# Fitting a helical minibinder to the β-sheet of a DUF3224 protein

A binding site built largely from β-strands poses two chemical problems at once. Exposed backbone groups need hydrogen-bond partners when water is displaced, while the neighboring nonpolar side chains need a surface of complementary shape. Our target, a DUF3224 domain-containing protein from Dyadobacter, presents both problems to a 75-residue minibinder.

Target sequence: MNLTASAVFHITDGYEESFSKIENGQKLTTGKFFIFYEGELSGESVVMELKNYLNDKKATVYGLERFTGEVAGKNGSFVLEHSGSFENGVITSTRKVVAGSGTNELAGIRGEAVFKSGESKEFHLTLNYSFIE

Starting binder: MTLEDAIEAVEELKEENPEFEDLFDAILDRMRKGDDWDEIQKLFSAVQRAVRKHGPVSVDQYSKFSIVYLFIVLQ

The two are predicted to dock like this:
Amino acid sequence: MNLTASAVFHITDGYEESFSKIENGQKLTTGKFFIFYEGELSGESVVMELKNYLNDKKATVYGLERFTGEVAGKNGSFVLEHSGSFENGVITSTRKVVAGSGTNELAGIRGEAVFKSGESKEFHLTLNYSFIE
Amino acid sequence: MTLEDAIEAVEELKEENPEFEDLFDAILDRMRKGDDWDEIQKLFSAVQRAVRKHGPVSVDQYSKFSIVYLFIVLQ
Repeated sequence: MNLTASAVFHITDGYEESFSKIENGQKLTTGKFFIFYEGELSGESVVMELKNYLNDKKATVYGLERFTGEVAGKNGSFVLEHSGSFENGVITSTRKVVAGSGTNELAGIRGEAVFKSGESKEFHLTLNYSFIE
Repeated sequence: MTLEDAIEAVEELKEENPEFEDLFDAILDRMRKGDDWDEIQKLFSAVQRAVRKHGPVSVDQYSKFSIVYLFIVLQ
């Protein structure tokens, strides 16, 4: 049975900028964001994202995020691999724990989370996780 | 989130942080025109950093900053 940890998260700083754009408006961007989590995940993270904008309403999103803090009272860090999309103002993202990235009390953590923007005044995330011995 | 929602949230942040009224007004003026989103992003990051340095930020303010930030970046 997987455990769950729920949190609200906030973007505390960051940027996004284009690094390749062609005449039809398609572009590739990079972004770096700093995130603060409140709840059963409690801590901070940094994420680097790449986006492939097919047009101004549709993109694919890729990234790596390192979280540092506590998960349900267990202290440590781990990495999330982001894979998602932006469509008509809504981001949907799957975030998978990178195997072997857990430290301290989070050693052996595995799991995933799903994020969807646009329906709340807050950004909510629920991590489904377990530990490998 | 619509542009109107984002503008309203920035107006609320301005009211809550009067020390930075000029920066918020510069952001709002550009947002109402609907252009120069790269500059809006830079100004918004700067005002968010300034507000955090000035004093404690409430959970409600963090939520507004976060949602508006995502809106701005995605333009």

All structures and outcomes here come from computation, not from measurements of binding.

In the starting model, binder helix 3 runs along the target strand from I11 to E16, hydrogen-bonding to its backbone through Q41, S45, Q48 and R52. Binder helix 4 meets the same strand and the target's nonpolar F33, F86, I91 and F123. Each trial makes one or two swaps in the incumbent, the best design so far, and is judged against it. Swapped residues always belong to the binder.

## Trial 1: Y69I and L70K

On helix 4, Y69 lies against target I11, D13 and G14 and hydrogen-bonds to the G14 backbone, while L70 touches target I91 and F123. The pair is a predicted loss. The variant cannot be placed reliably, so its contacts are unknown. Burying a charged lysine among nonpolar groups is a plausible cause, but the swaps cannot be separated.

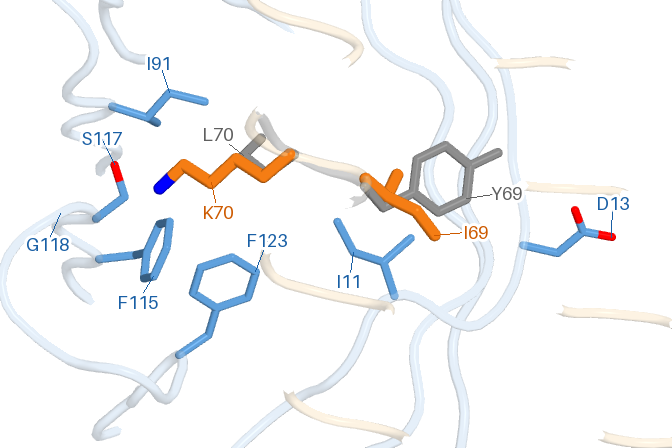
Y69I and L70K overlaid on the earlier pose near target I11, I91 and F123, with old side chains gray, new ones orange and target residues blue. Only one of the repeated predictions is pictured each time, with dashes for its possible hydrogen bonds; the text goes by what most predictions agree on, which may be fewer bonds.

## Trial 2: L70M and V73Q

L70 rests on target I91 and F123, and V73, a turn further along, meets target E16 and F33. The modelled interface deteriorates, leaving no dependable pose. Methionine is more flexible than leucine, and glutamine brings a polar amide toward an aromatic ring; either could loosen the fit.

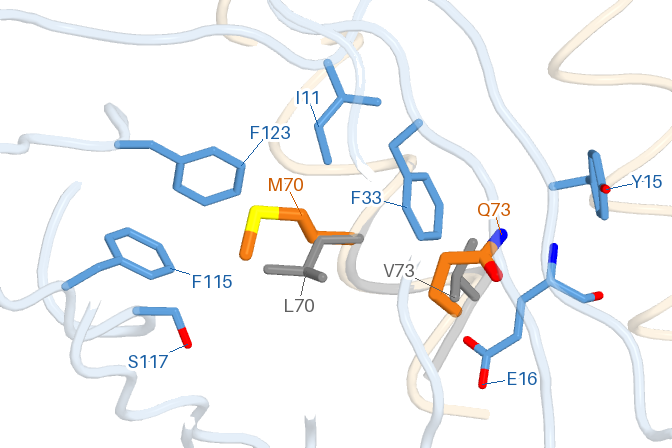
L70M and V73Q overlaid on the earlier pose near target E16, F33 and F123.

## Trial 3: Y62F and S66E

Earlier in helix 4, Y62 contacts target H10 and T12. S66 sits against target H10 and F123 and hydrogen-bonds to the I11 backbone. Together the swaps are predicted to be harmful, and the binder's position becomes uncertain. Glutamate may be too large for the serine's niche, though the missing tyrosine hydroxyl could also matter.

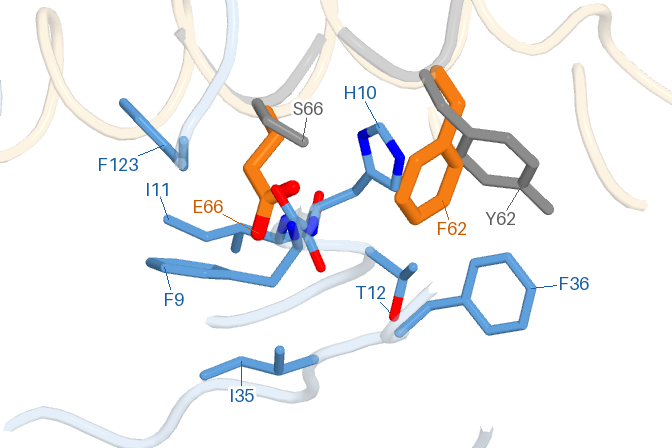
Y62F and S66E overlaid on the earlier pose near target H10, I11 and T12.

## Trial 4: Q41H and S63H

Q41 on helix 3 touches target Y15 and E16 and bonds to the E16 backbone. S63 on helix 4 only grazes target H10, K121 and E122. The result is a predicted loss, without a trustworthy pose. A histidine ring might fail to reproduce glutamine's hydrogen bond, or crowd the space around position 63.

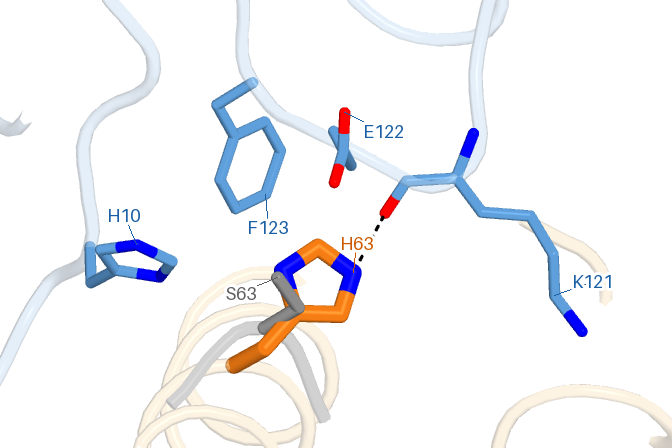
S63H beside target H10, K121, E122 and F123.

## Trial 5: Y62K and I67Y

Y62 leans on target H10 and T12, and I67, also on helix 4, on target K121 and F123. The modelled interface improves greatly, and both swaps enter the incumbent.

K62 keeps the contact with target H10 and forms a salt bridge to E38. Y67 has the same partners as the isoleucine but offers them a broader surface. Elsewhere, binder M1 gains a backbone hydrogen bond to target G89, while binder Q48 and R52 lose their bonds to target T12. Charge pairing, aromatic packing or both may explain the gain.

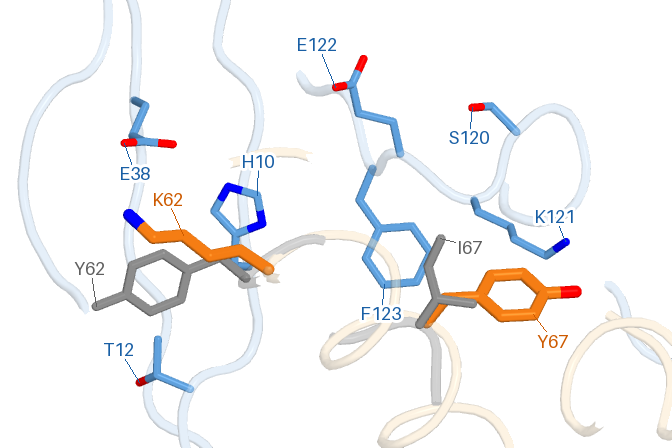
Y62K and I67Y with target H10, E38, K121 and F123.

## Trial 6: Q41W and L74F

Q41 bonds to the backbone of target E16, while L74, near the end of helix 4, meets target K51, F86 and I91. This pair is predicted to be harmful. W41 touches target G14 but forfeits the hydrogen bond, and F74 adds target V61 to the leucine's partners. The extra nonpolar contact may not repay the lost polar interaction.

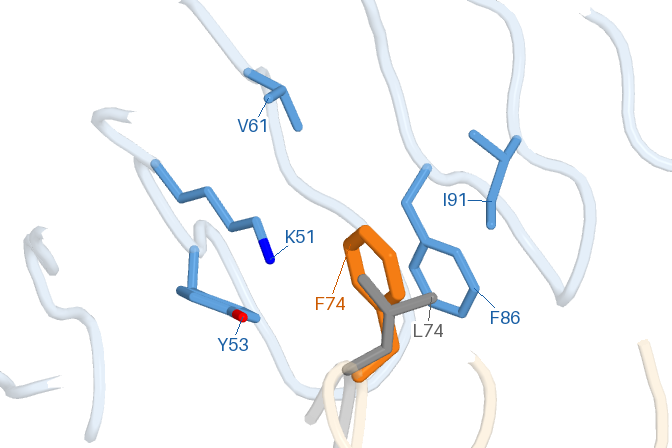
L74F among target K51, V61, F86 and I91.

## Trial 7: L70Y

In the incumbent, L70 nestles among target I11, I91 and F123. Tyrosine brings a large predicted loss, and the model no longer settles on a binding mode. Here a single swap is responsible. The likely reason is that this nonpolar patch accommodates leucine more readily than a long, rigid ring tipped with a hydroxyl.

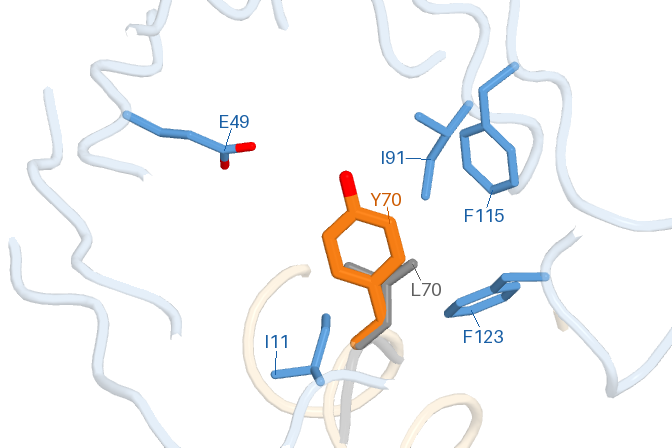
L70Y among target I11, I91, F115 and F123.

## Trial 8: Y69L

Y69 now touches target I11, G14 and F33 and hydrogen-bonds to the backbone of G14 and Y15. Leucine brings a large predicted gain and is carried forward.

L69 contacts target I11 and D13, and its side chain cannot hydrogen-bond. However, binder Q48 and R52 regain their bonds to the target T12 backbone, and binder S66 settles against target I11. The smaller residue probably lets both helices seat better, so a swap must also be judged by what its neighbors gain.

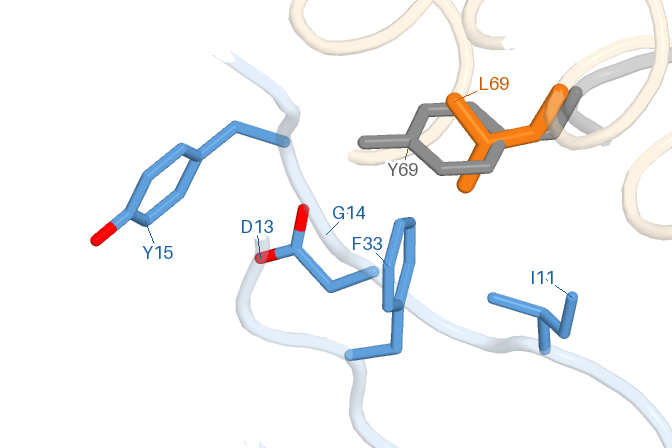
Y69L beside target I11, D13, G14, Y15 and F33.

## Trial 9: M1H

M1, in the binder's N-terminal loop, pairs backbone to backbone with target G89 and touches S117. With histidine, the modelled interface deteriorates. H1 lies against target G118 instead, and the backbone bond is gone. Methionine's side chain may help hold the main chain where that bond can form.

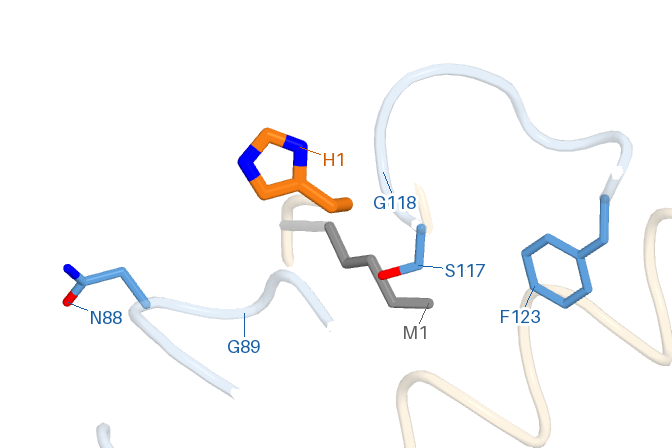
M1H near target G89, S117 and G118.

## Trial 10: S63N and S66I

S63 makes only glancing contact with target H10, K121 and E122. S66 fits against target H10, I11 and F123 and bonds to the I11 backbone. The predicted loss is large, and no reliable pose emerges. Isoleucine adds bulk and removes the hydroxyl, which, as in trial 3, suggests a tight site at 66. Neither trial isolates that position.

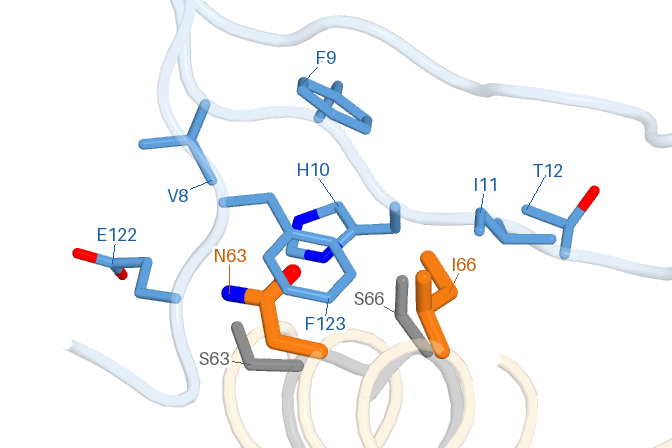
S63N and S66I overlaid on the earlier pose near target H10, I11, E122 and F123.

## Trial 11: Q41V and K62F

Q41 touches target Y15 and bonds to the E16 backbone; K62 lies along target H10. The combination is predicted to be very harmful. V41 scarcely reaches target G14 and Y15, while F62 contacts target H10 and T12. Valine cannot supply glutamine's hydrogen bond, nor can phenylalanine complement the charge of nearby target E38, and both may contribute.

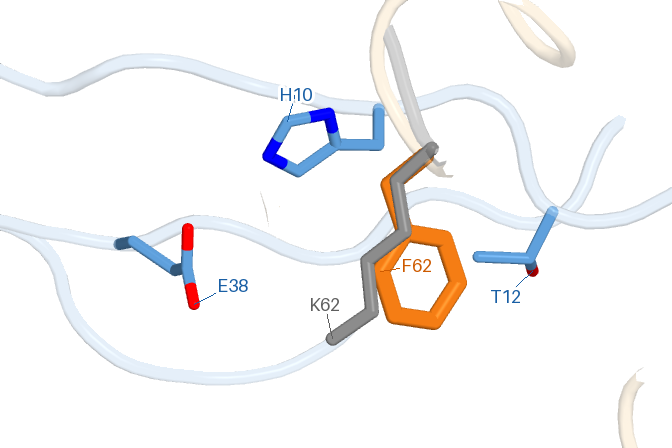
K62F beside target H10, T12 and E38.

## Trial 12: D5E

D5, on helix 1, just brushes target K121. Lengthening it by a methylene gives a predicted loss. E5 finds no stable partner, binder M1 loses its bond to target G89, and binder A9 leaves target K121. Since the charge is unchanged, a shift of the N-terminal region is a possible cause; the contacts at position 5 alone explain little.

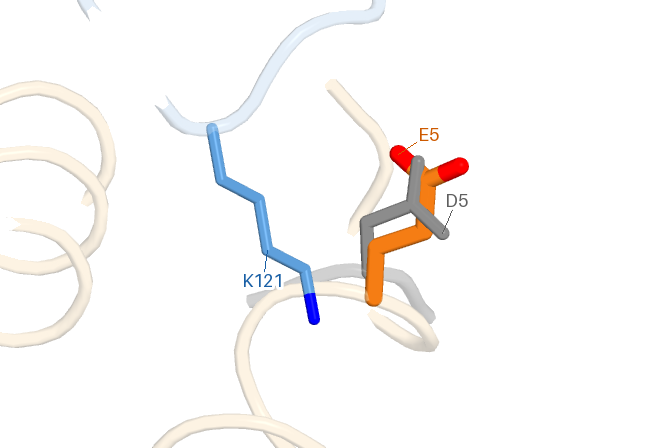
D5E near target K121.

## Trial 13: A9K and L70W

A9 on helix 1 touches target K121, and L70 occupies the patch of target I11, I91 and F123. The modelled interface deteriorates sharply. K9 makes no lasting contact. W70 additionally reaches target F9 and F115, but the salt bridge from binder R49 to target D13 disappears. Tryptophan may wedge the surfaces apart, or the new lysine may repel target K121.

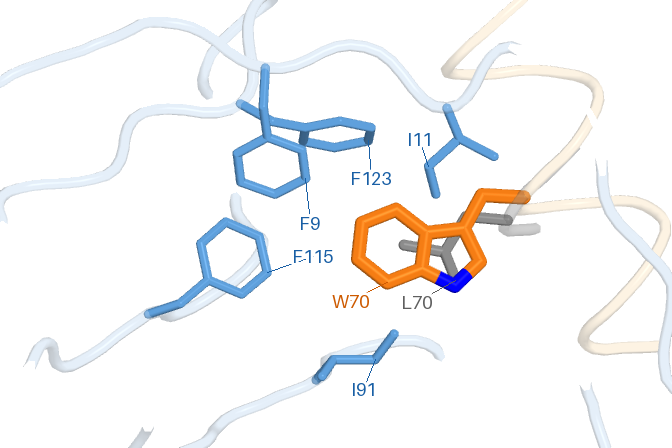
L70W among target F9, I11, I91, F115 and F123.

## Trial 14: V59S and K62M

V59, early in helix 4, is only marginally in touch with target H10 and E38, and K62 rests on H10. These swaps are predicted to be helpful, and both join the incumbent.

S59 hydrogen-bonds to target E38, and M62 spans target H10 and F36. Binder E8 also gains a salt bridge to target K121, and binder S63 a backbone hydrogen bond to target H10. The pair may divide the work, with serine serving the carboxylate and methionine covering the rings.

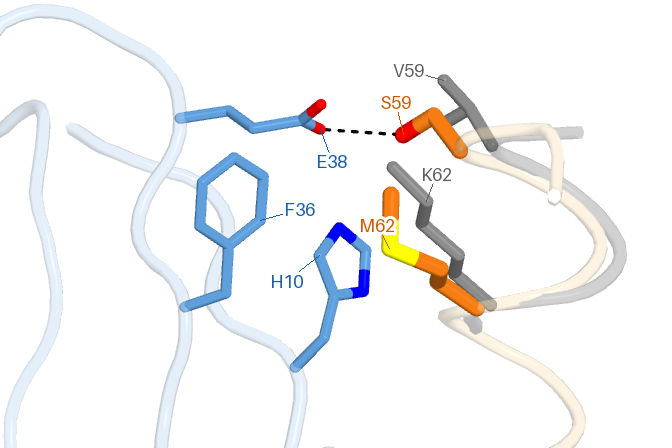
V59S and K62M with target H10, F36 and E38.

## Trial 15: Q41S and M62L

Q41 contacts target Y15 and bonds to the E16 backbone, while M62 covers target H10 and F36. The outcome is a predicted loss. S41 keeps the bond but leaves target Y15, and L62 retains methionine's partners. Binder D38 gains contacts with target E17 and S18, whereas binder M1 releases target G89 and S117. The binder may be shifting at the expense of its N-terminus.

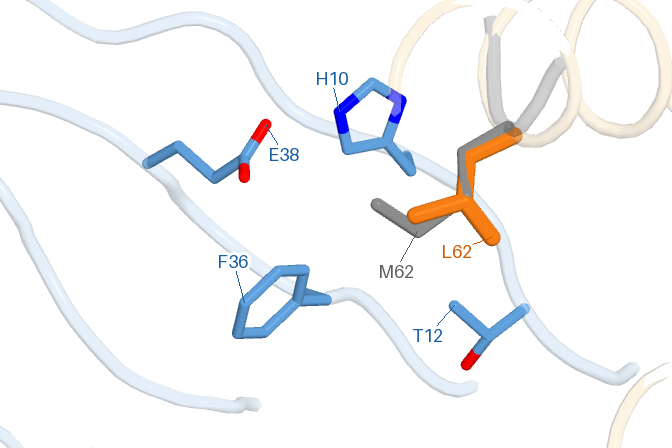
M62L beside target H10, T12, F36 and E38.

## Trial 16: Q48N

Q48 on helix 3 touches target T12 and hydrogen-bonds to the backbone of I11 and T12. Shortening it is predicted to be harmless but offers no advantage, so the incumbent keeps glutamine. N48 retains only the bond to target T12. New packing by binder R52 and L69 may make up the difference.

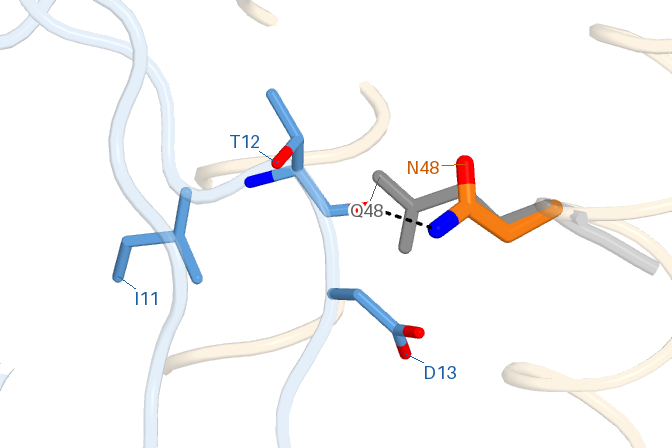
Q48N beside target I11, T12 and D13.

## Trial 17: M62H and Y67I

M62 lies against target H10 and F36, and Y67 against target K121 and F123. The modelled interface deteriorates. Both new residues keep those partners, so the local contacts do not explain the result, although binder M1 again lets go of target G89 and S117. A preference for tyrosine at 67 would agree with trial 5, but position 62 changes in both trials.

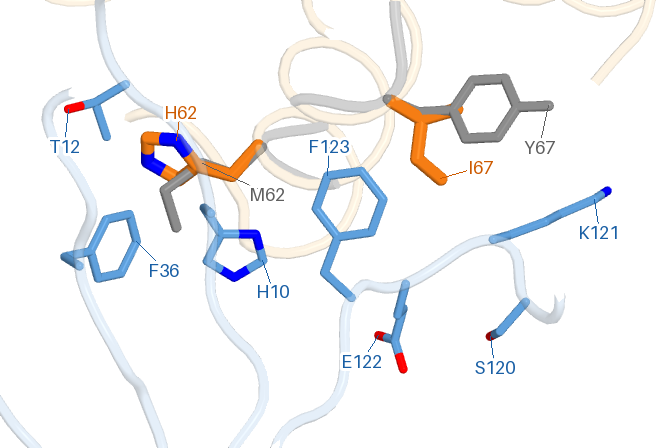
M62H and Y67I with target H10, F36, K121 and F123.

## Trial 18: L69Y

In the incumbent, L69 touches target D13. Restoring tyrosine is predicted to be harmful. Y69 recovers its contacts with target I11, G14 and F33 and its bonds to the G14 and Y15 backbone, while binder S63 loses a hydrogen bond to target H10. As in trial 8, the ring's own contacts seem to come at a cost to the wider fit.

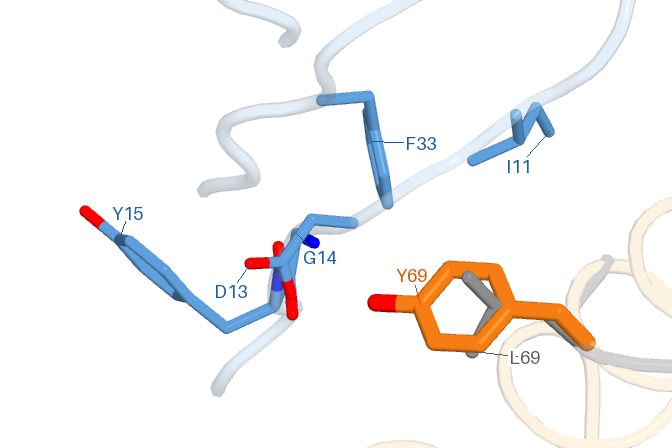
L69Y beside target I11, D13, G14, Y15 and F33.

## What the predictions favor

The best design is the incumbent from trial 14. It carries V59S, Y62M, I67Y and Y69L, a large predicted gain over the start.

Final binder: MTLEDAIEAVEELKEENPEFEDLFDAILDRMRKGDDWDEIQKLFSAVQRAVRKHGPVSSDQMSKFSYVLLFIVLQ

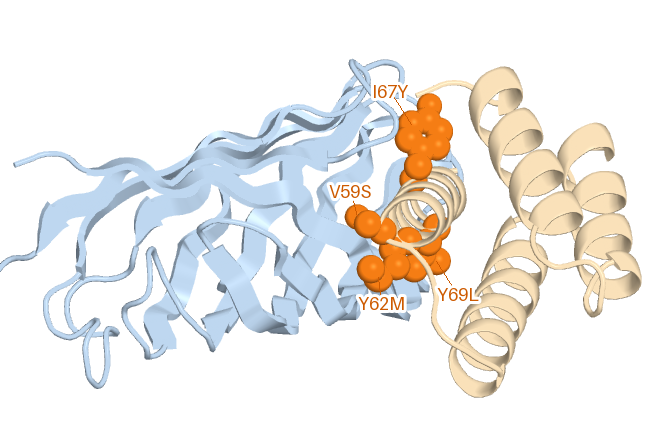
The final complex, with the target pale blue, the binder pale orange and side chains that differ from the start as orange spheres.

Along helix 3, the predictions favor polar side chains that satisfy the target's strand backbone: Q41, S45, Q48 and R52, with asparagine tolerated at 48. Binder R49 adds a salt bridge to target D13.

On helix 4, they favor leucine over tyrosine at both 69 and 70, preferences supported by single swaps. Paired swaps suggest, less firmly, serine at 59 for target E38, methionine at 62 for target H10 and F36, small serines at 63 and 66, tyrosine at 67 for target K121 and F123, and aliphatic residues at 73 and 74. Near the binder's N-terminus, M1 and D5 are preferred to the alternatives tried, perhaps because they preserve the backbone bond to target G89.

The predictions argue against aromatic bulk at 69 and 70 and, more tentatively, against charge at 70, enlarging 66 or replacing Q41. Above all, they caution against giving one side chain more contacts at the expense of its neighbors.